# Mutating a helical minibinder against a TfoX/Sxy family protein

The starting design was a 64-residue helical minibinder modelled against the TfoX/Sxy family DNA transformation protein from Oceanirhabdus seepicola. All structures and binding effects here were computed, and only experiments could confirm them.

Target: MNNLSKVVNIGKSLEEKLNKVGINSYEELKYLGTNEVIIRLKNEGLEPCLNMSYAIEGAIKGVRWHGLSEGEKKRVREIFERVSQ

Starting binder: SRRRRFRELHRQFDQALRQGQPPQVLRQLAEALVEVAEDPEIRELFDERFGDYDDFAEQAREIA

Structure prediction before any mutation:
């Protein structure tokens, strides 16, 4: 799937950010995983917040960001905090 | 100012996410963010930190 804005949690704005960091398909997004995606966004100066990080994890899993489990949210928070140091 | 209000709401929402606050609290903060980001200048700030305004607004109404 090459139109990321059709993926759950991803609209045009987030799609543009992902395209800017070299991610142009859902297959690429899933292959890279949330940790690598957040690193790329931060290195590009696109300053993701925690909610955007949940959106990315949910998109990979096919789950709305507010529907992530508490364990999943905890894992994303740990990734986000580590990358934001 | 509207920028100050956005930054405060963003901080409160981020903290509520980190703390696992009840869905009703998350919804109230998310809807407040949606409302303040109706302003085009604030929308630009929102889009820097959040994924997609329309998606966020839709999901905010469905929390709780």
């Amino acid at each position: 799937m090459n139109n990321l804005s059709k993926v759950v949690n991803i609209g045009k704005s987030l799609e543009e950010k992902l395209n800017k960091v070299g991610i142009n398909s859902y297959e690429e997004l899933k292959y890279l995983g949330t940790n690598e995606v957040i690193i790329r966004l931060k290195n590009e100066g696109l300053e993701p917040c925690l909610n955007m990080s949940y959106a990315i994890e949910g998109a990979i899993k096919g789950v709305r960001w507010h529907g992530l489990s508490e364990g999943e949210k905890k894992r994303v928070r740990e990734i986000f905090e580590r990358v934001s140091q | 100012s509207r920028r100050r209000r956005f930054r405060e709401l963003h901080r409160q929402f981020d903290q509520a996410l980190r703390q696992g606050q009840p869905p009703q609290v998350l919804r109230q903060l998310a809807e407040a963010l949606v409302e303040v980001a109706e302003d085009p200048e604030i929308r630009e700030l929102f889009d820097e930190r959040f994924g997609d305004y329309d998606d966020f607004a839709e999901q905010a109404r469905e929390i709780a």

The binder's helix 1 laid F13 and L17 against a patch formed by target L50, N51 and Y54, while its R18 paired with target E81. Helix 3 and the following loop ran past target C49 and the stretch from G11 to K17. Helix 4 faced target N9 and the R64 to H66 loop.

Each variant was compared with the baseline, meaning the best design up to that point. Residues belong to the binder unless labelled as the target's.

## Helices 3 and 4

E58V+Q59V gave a much lower predicted affinity. E58 had only grazed target R64, but Q59 had hydrogen-bonded to target N9 and W65 and rested against the R64 to H66 loop. Valine cannot make those side-chain bonds, which made Q59V the likelier cause, although the variant had no reliable binding geometry to inspect.

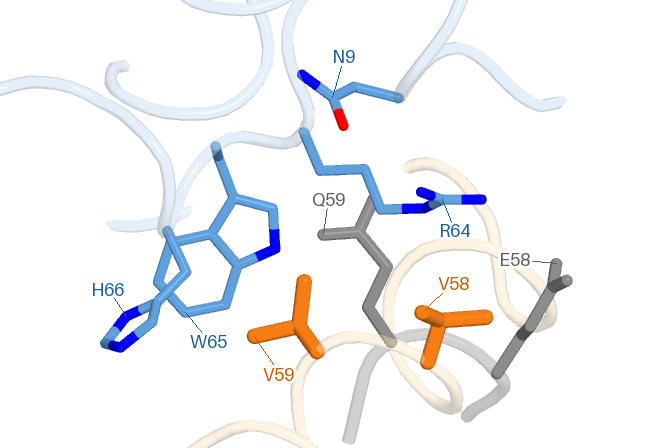
E58V+Q59V near target N9, R64, W65 and H66, with old side chains in gray, new ones in orange and target residues in blue. The close-ups each come from a single predicted structure, whose polar contacts are dashed; the discussion ignores those that don't recur across predictions.

With E48D+E58M, predicted affinity was lower. Position 48 went from marginal contact to a salt bridge and a backbone hydrogen bond with target K17, while M58 stayed as peripheral as the glutamate. However, D47's backbone bond moved from target K17 to S13, and F50 and D52 lost packing against target C49 and G11. Those shifts may have outweighed the new charge pair.

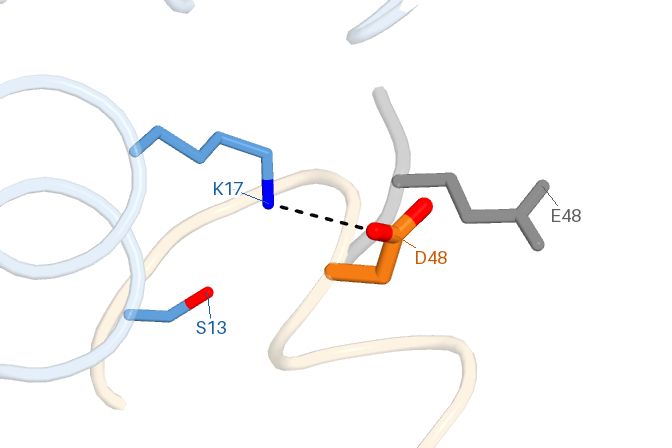
E48D with target S13 and K17.

E48L+R49L left predicted affinity about the same. The previously marginal position 48 gained a backbone hydrogen bond to target K17. R49 had bonded to the backbone of target E47 and C49, whereas L49 only brushed target C49 and M52. Either the gain offset the loss or neither mattered much.

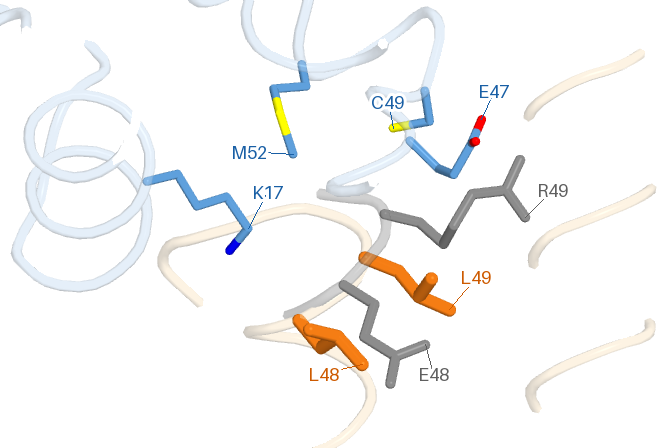
E48L+R49L with target K17, E47, C49 and M52.

For E48K+F50L, predicted affinity was far lower. F50 had rested on target C49 and N51, but the binder now sat differently and neither new residue held a consistent contact. Losing the ring, or placing a positive charge near target K17, could have been responsible.

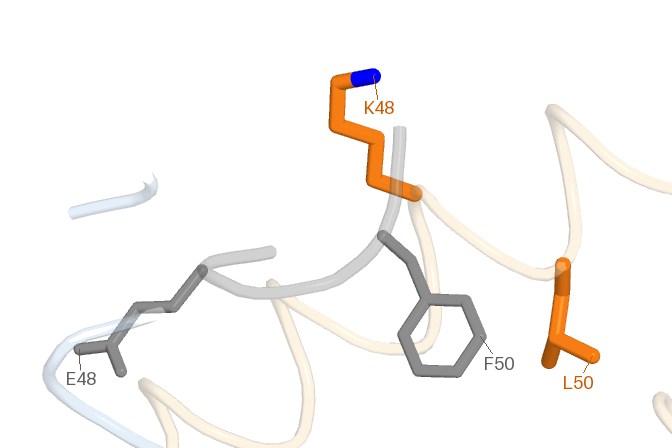
E48K+F50L, with the old binder superimposed on the new pose.

## The target's N9 and W65 site and L50 patch

Q59L alone sent predicted affinity much lower, and no dependable placement emerged. Leucine is close to glutamine in size but has no amide, suggesting that the hydrogen bonds to target N9 and W65 mattered more than filling the space.

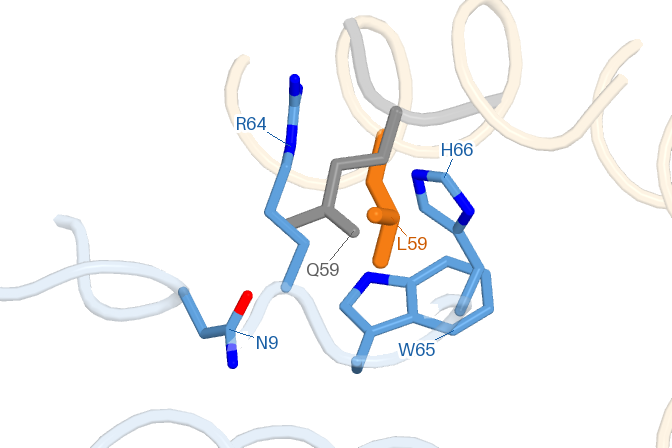
Q59L superimposed on the earlier design's pose, with target N9, R64, W65 and H66.

L17I+Q59H also had a far lower predicted affinity, with the binding mode unresolved. Isoleucine branches closer to the backbone and may have fitted poorly where L17 met target L50, N51 and Y54. Histidine can hydrogen-bond, but its ring may not reproduce glutamine's reach and geometry. The two effects could not be separated.

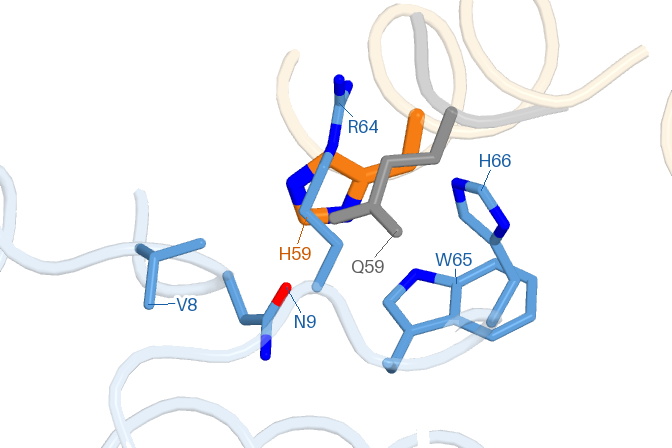
Q59H superimposed on the earlier design's pose, with target V8, N9, R64, W65 and H66.

Under L17Y+E62K, predicted affinity dropped far below the baseline, again without a trustworthy complex. Tyrosine may have been too bulky for leucine's place on the target's L50 patch, and lysine turned E62's salt bridge with target R64 into a potential repulsion.

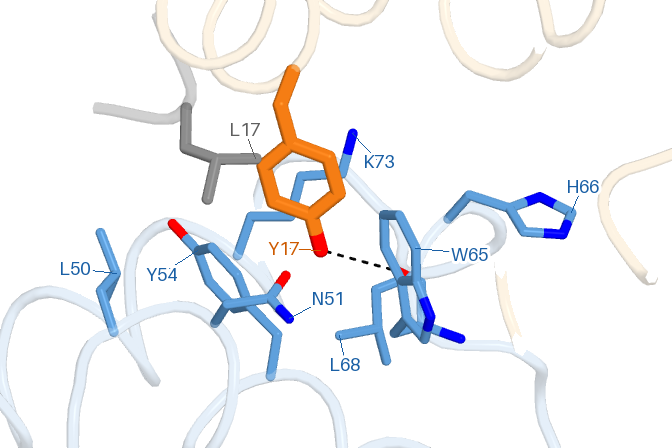
L17Y with target L50, N51, Y54, W65, H66, L68 and K73.

The predicted affinity of Q59M was much lower, and its placement was uncertain. Methionine offers length and flexibility but cannot replace the amide's bonds to target N9 and W65. Together with Q59L, this pointed to a need for specific polar contacts.

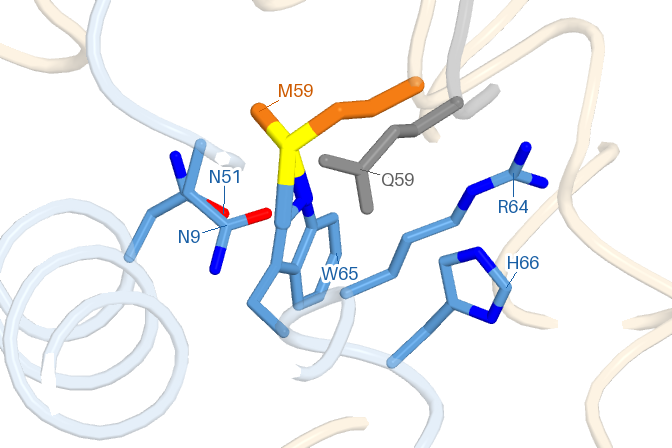
Q59M with target N9, N51, R64, W65 and H66.

## Around the target's N9 to L14 stretch

D55V had a higher predicted affinity and became the baseline. Both aspartate and valine lay against target N9, so the benefit plausibly came from covering that spot without the cost of stripping water from a carboxylate. Elsewhere, D47 gained a backbone bond to target S13. F50 and F56 lost packing on target C49 and N51 respectively, and Q59 lost its bond to the backbone of target W65.

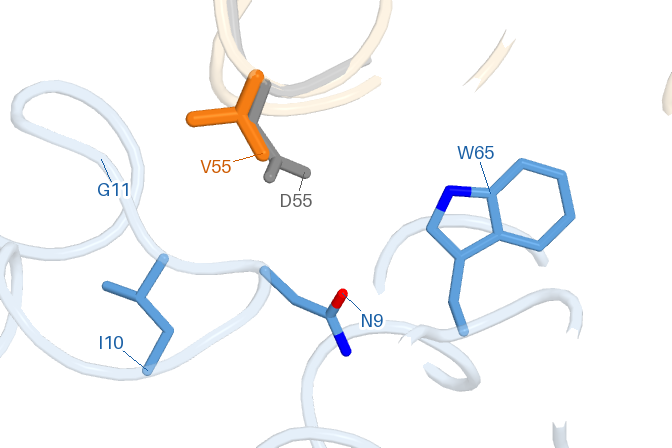
D55V with target N9, I10, G11 and W65.

Adding F50S+D52S made predicted affinity lower. S50 gave up the ring's contact with target N51. In this baseline, D52 hydrogen-bonded along the target backbone from G11 to L14, but serine kept only the G11 and L14 bonds. A carboxylate suits the exposed backbone NH groups at the start of a helix, so either mutation could have hurt. New contacts from H10 to target C49 and F56 to target N51 did not compensate.

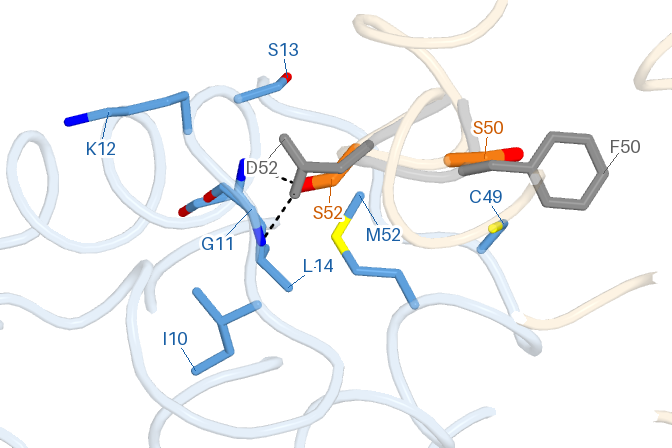
F50S+D52S with target I10 through L14, C49 and M52.

Predicted affinity was lower for V55E. The glutamate only skimmed target N9, I10 and G11, where valine had sat against N9. With both acids behind valine, the position seemed to prefer a compact, uncharged side chain.

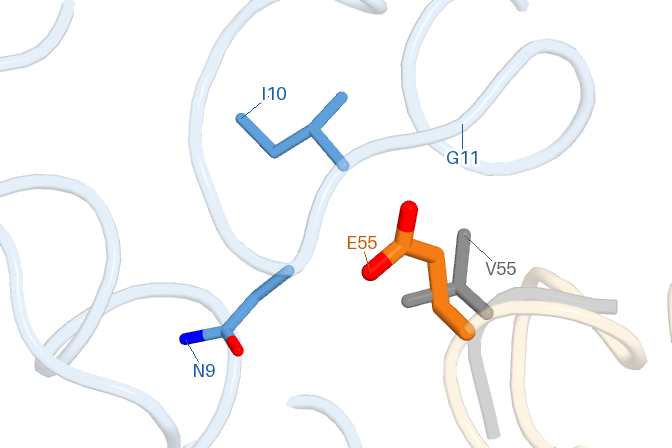
V55E with target N9, I10 and G11.

## Helix 1 and the target's R64 to H66 loop

D14V produced a far lower predicted affinity. Both side chains made only glancing contact with target L50. D47 lost its backbone bond to target S13, while R49 and F50 gained contacts around target E47 and C49. These changes did not explain so large a drop.

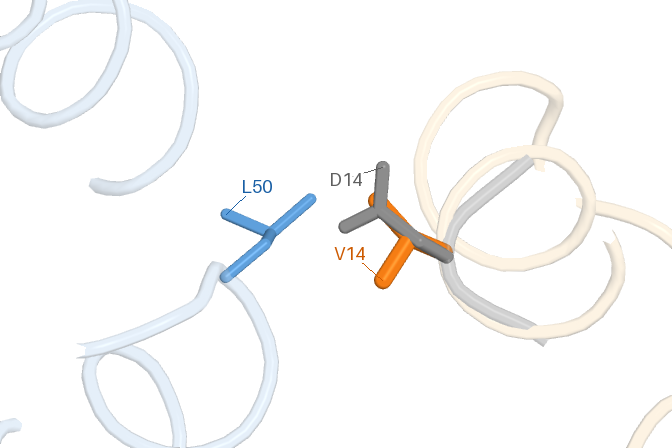
D14V beside target L50.

E62T made no appreciable difference to predicted affinity and was not kept. The salt bridge to target R64 gave way to a hydrogen bond with target H66, which Q59's backbone also bonded to. One polar contact at this edge apparently could stand in for another.

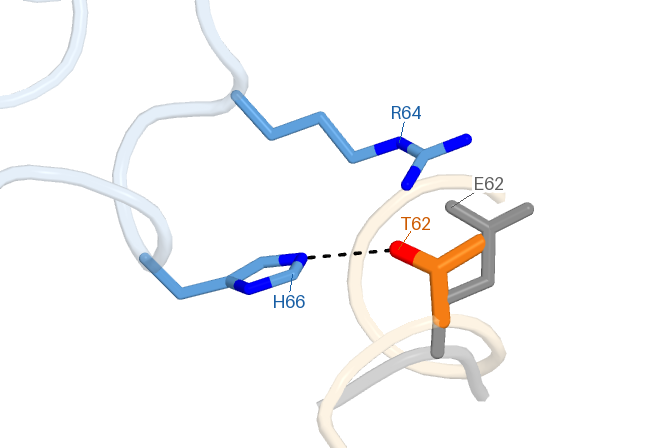
E62T with target R64 and H66.

With R18M+G20D, predicted affinity was higher, and both mutations joined D55V in the baseline. R18 had formed a salt bridge with target E81, whereas methionine nestled against target L50, R77, F80 and E81. G20 had made no lasting contact, but D20 paired with target R77, despite sitting near the like charge of target E70. H10 also met target C49, and D14 settled against target L50 and bonded to its backbone. Broader nonpolar contact and the new salt bridge may both have helped, but neither mutation was tested alone.

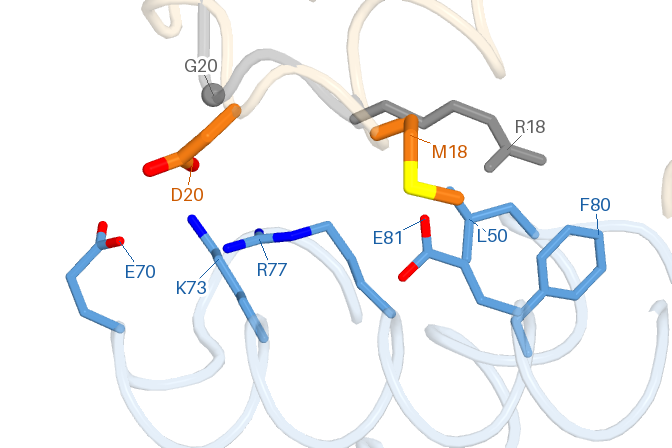
R18M+G20D with target L50, E70, K73, R77, F80 and E81.

H10F+L17Q came out with essentially unchanged predicted affinity, so the baseline stayed. F10 rested on target C49 as histidine had, and Q17 kept leucine's contacts with target L50, N51 and Y54. D14 lost its hold on target L50, while F50, G51 and F56 picked up contacts. Fit may therefore have mattered more than strict hydrophobicity at position 17.

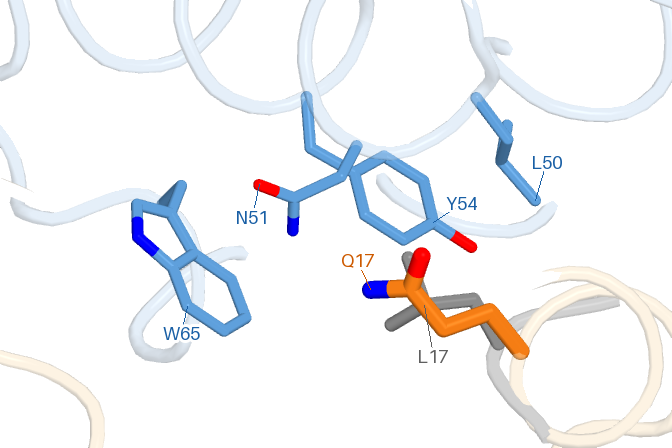
L17Q with target L50, N51, Y54 and W65.

F56R pushed predicted affinity much lower. Phenylalanine had lain against target W65, but arginine found no stable partner, and H10 and D14 lost their contacts too. The ring probably helped seat the whole binder, and a positive charge may have been unwelcome near target R64.

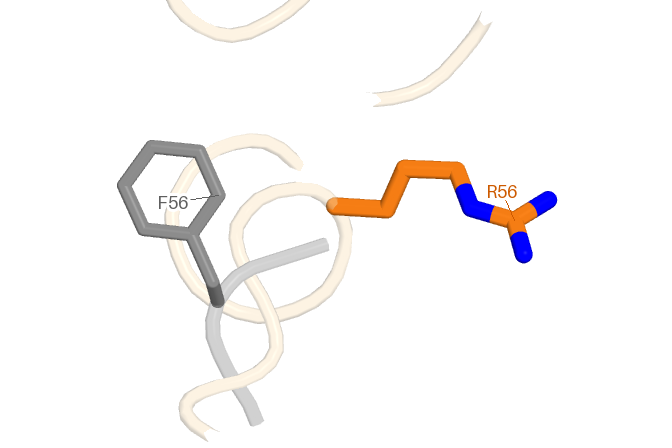
F56R, with the old binder superimposed on the new pose.

## The whole interface

The best design carried R18M+G20D+D55V. Its predicted affinity was far higher than the starting design's, and its interface was modelled with confidence.

Final binder: SRRRRFRELHRQFDQALMQDQPPQVLRQLAEALVEVAEDPEIRELFDERFGDYDVFAEQAREIA

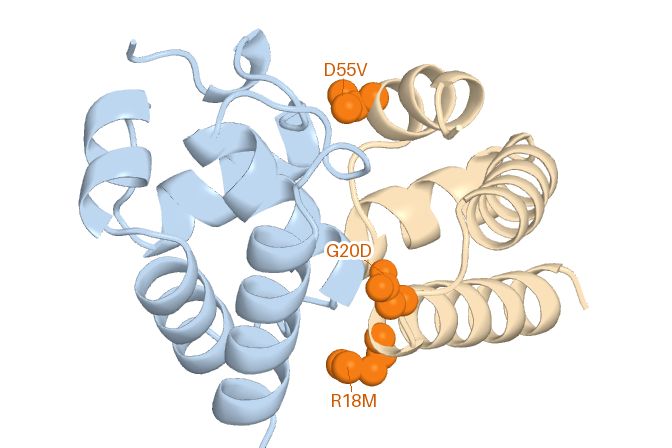
The final complex, with the target in pale blue, the binder in pale orange and side chains that differ from the start as orange spheres.

The predictions favored glutamine at 59 for hydrogen bonds to target N9 and W65, phenylalanine at 56 against target W65, and a compact nonpolar residue at 55. On helix 1 and its adjoining loop, they favored keeping D14 and combining M18 with D20 to engage the target's L50, R77 and F80 surface. F50 and D52 looked worth retaining for target N51 and the G11 to L14 backbone, though they were only changed in paired variants. Position 17 accommodated leucine or glutamine, and positions 10, 48, 49 and 62 tolerated some substitutions.

The clearest things to avoid, by these predictions, were nonpolar replacements for Q59, acids at 55, arginine at 56 and valine at 14.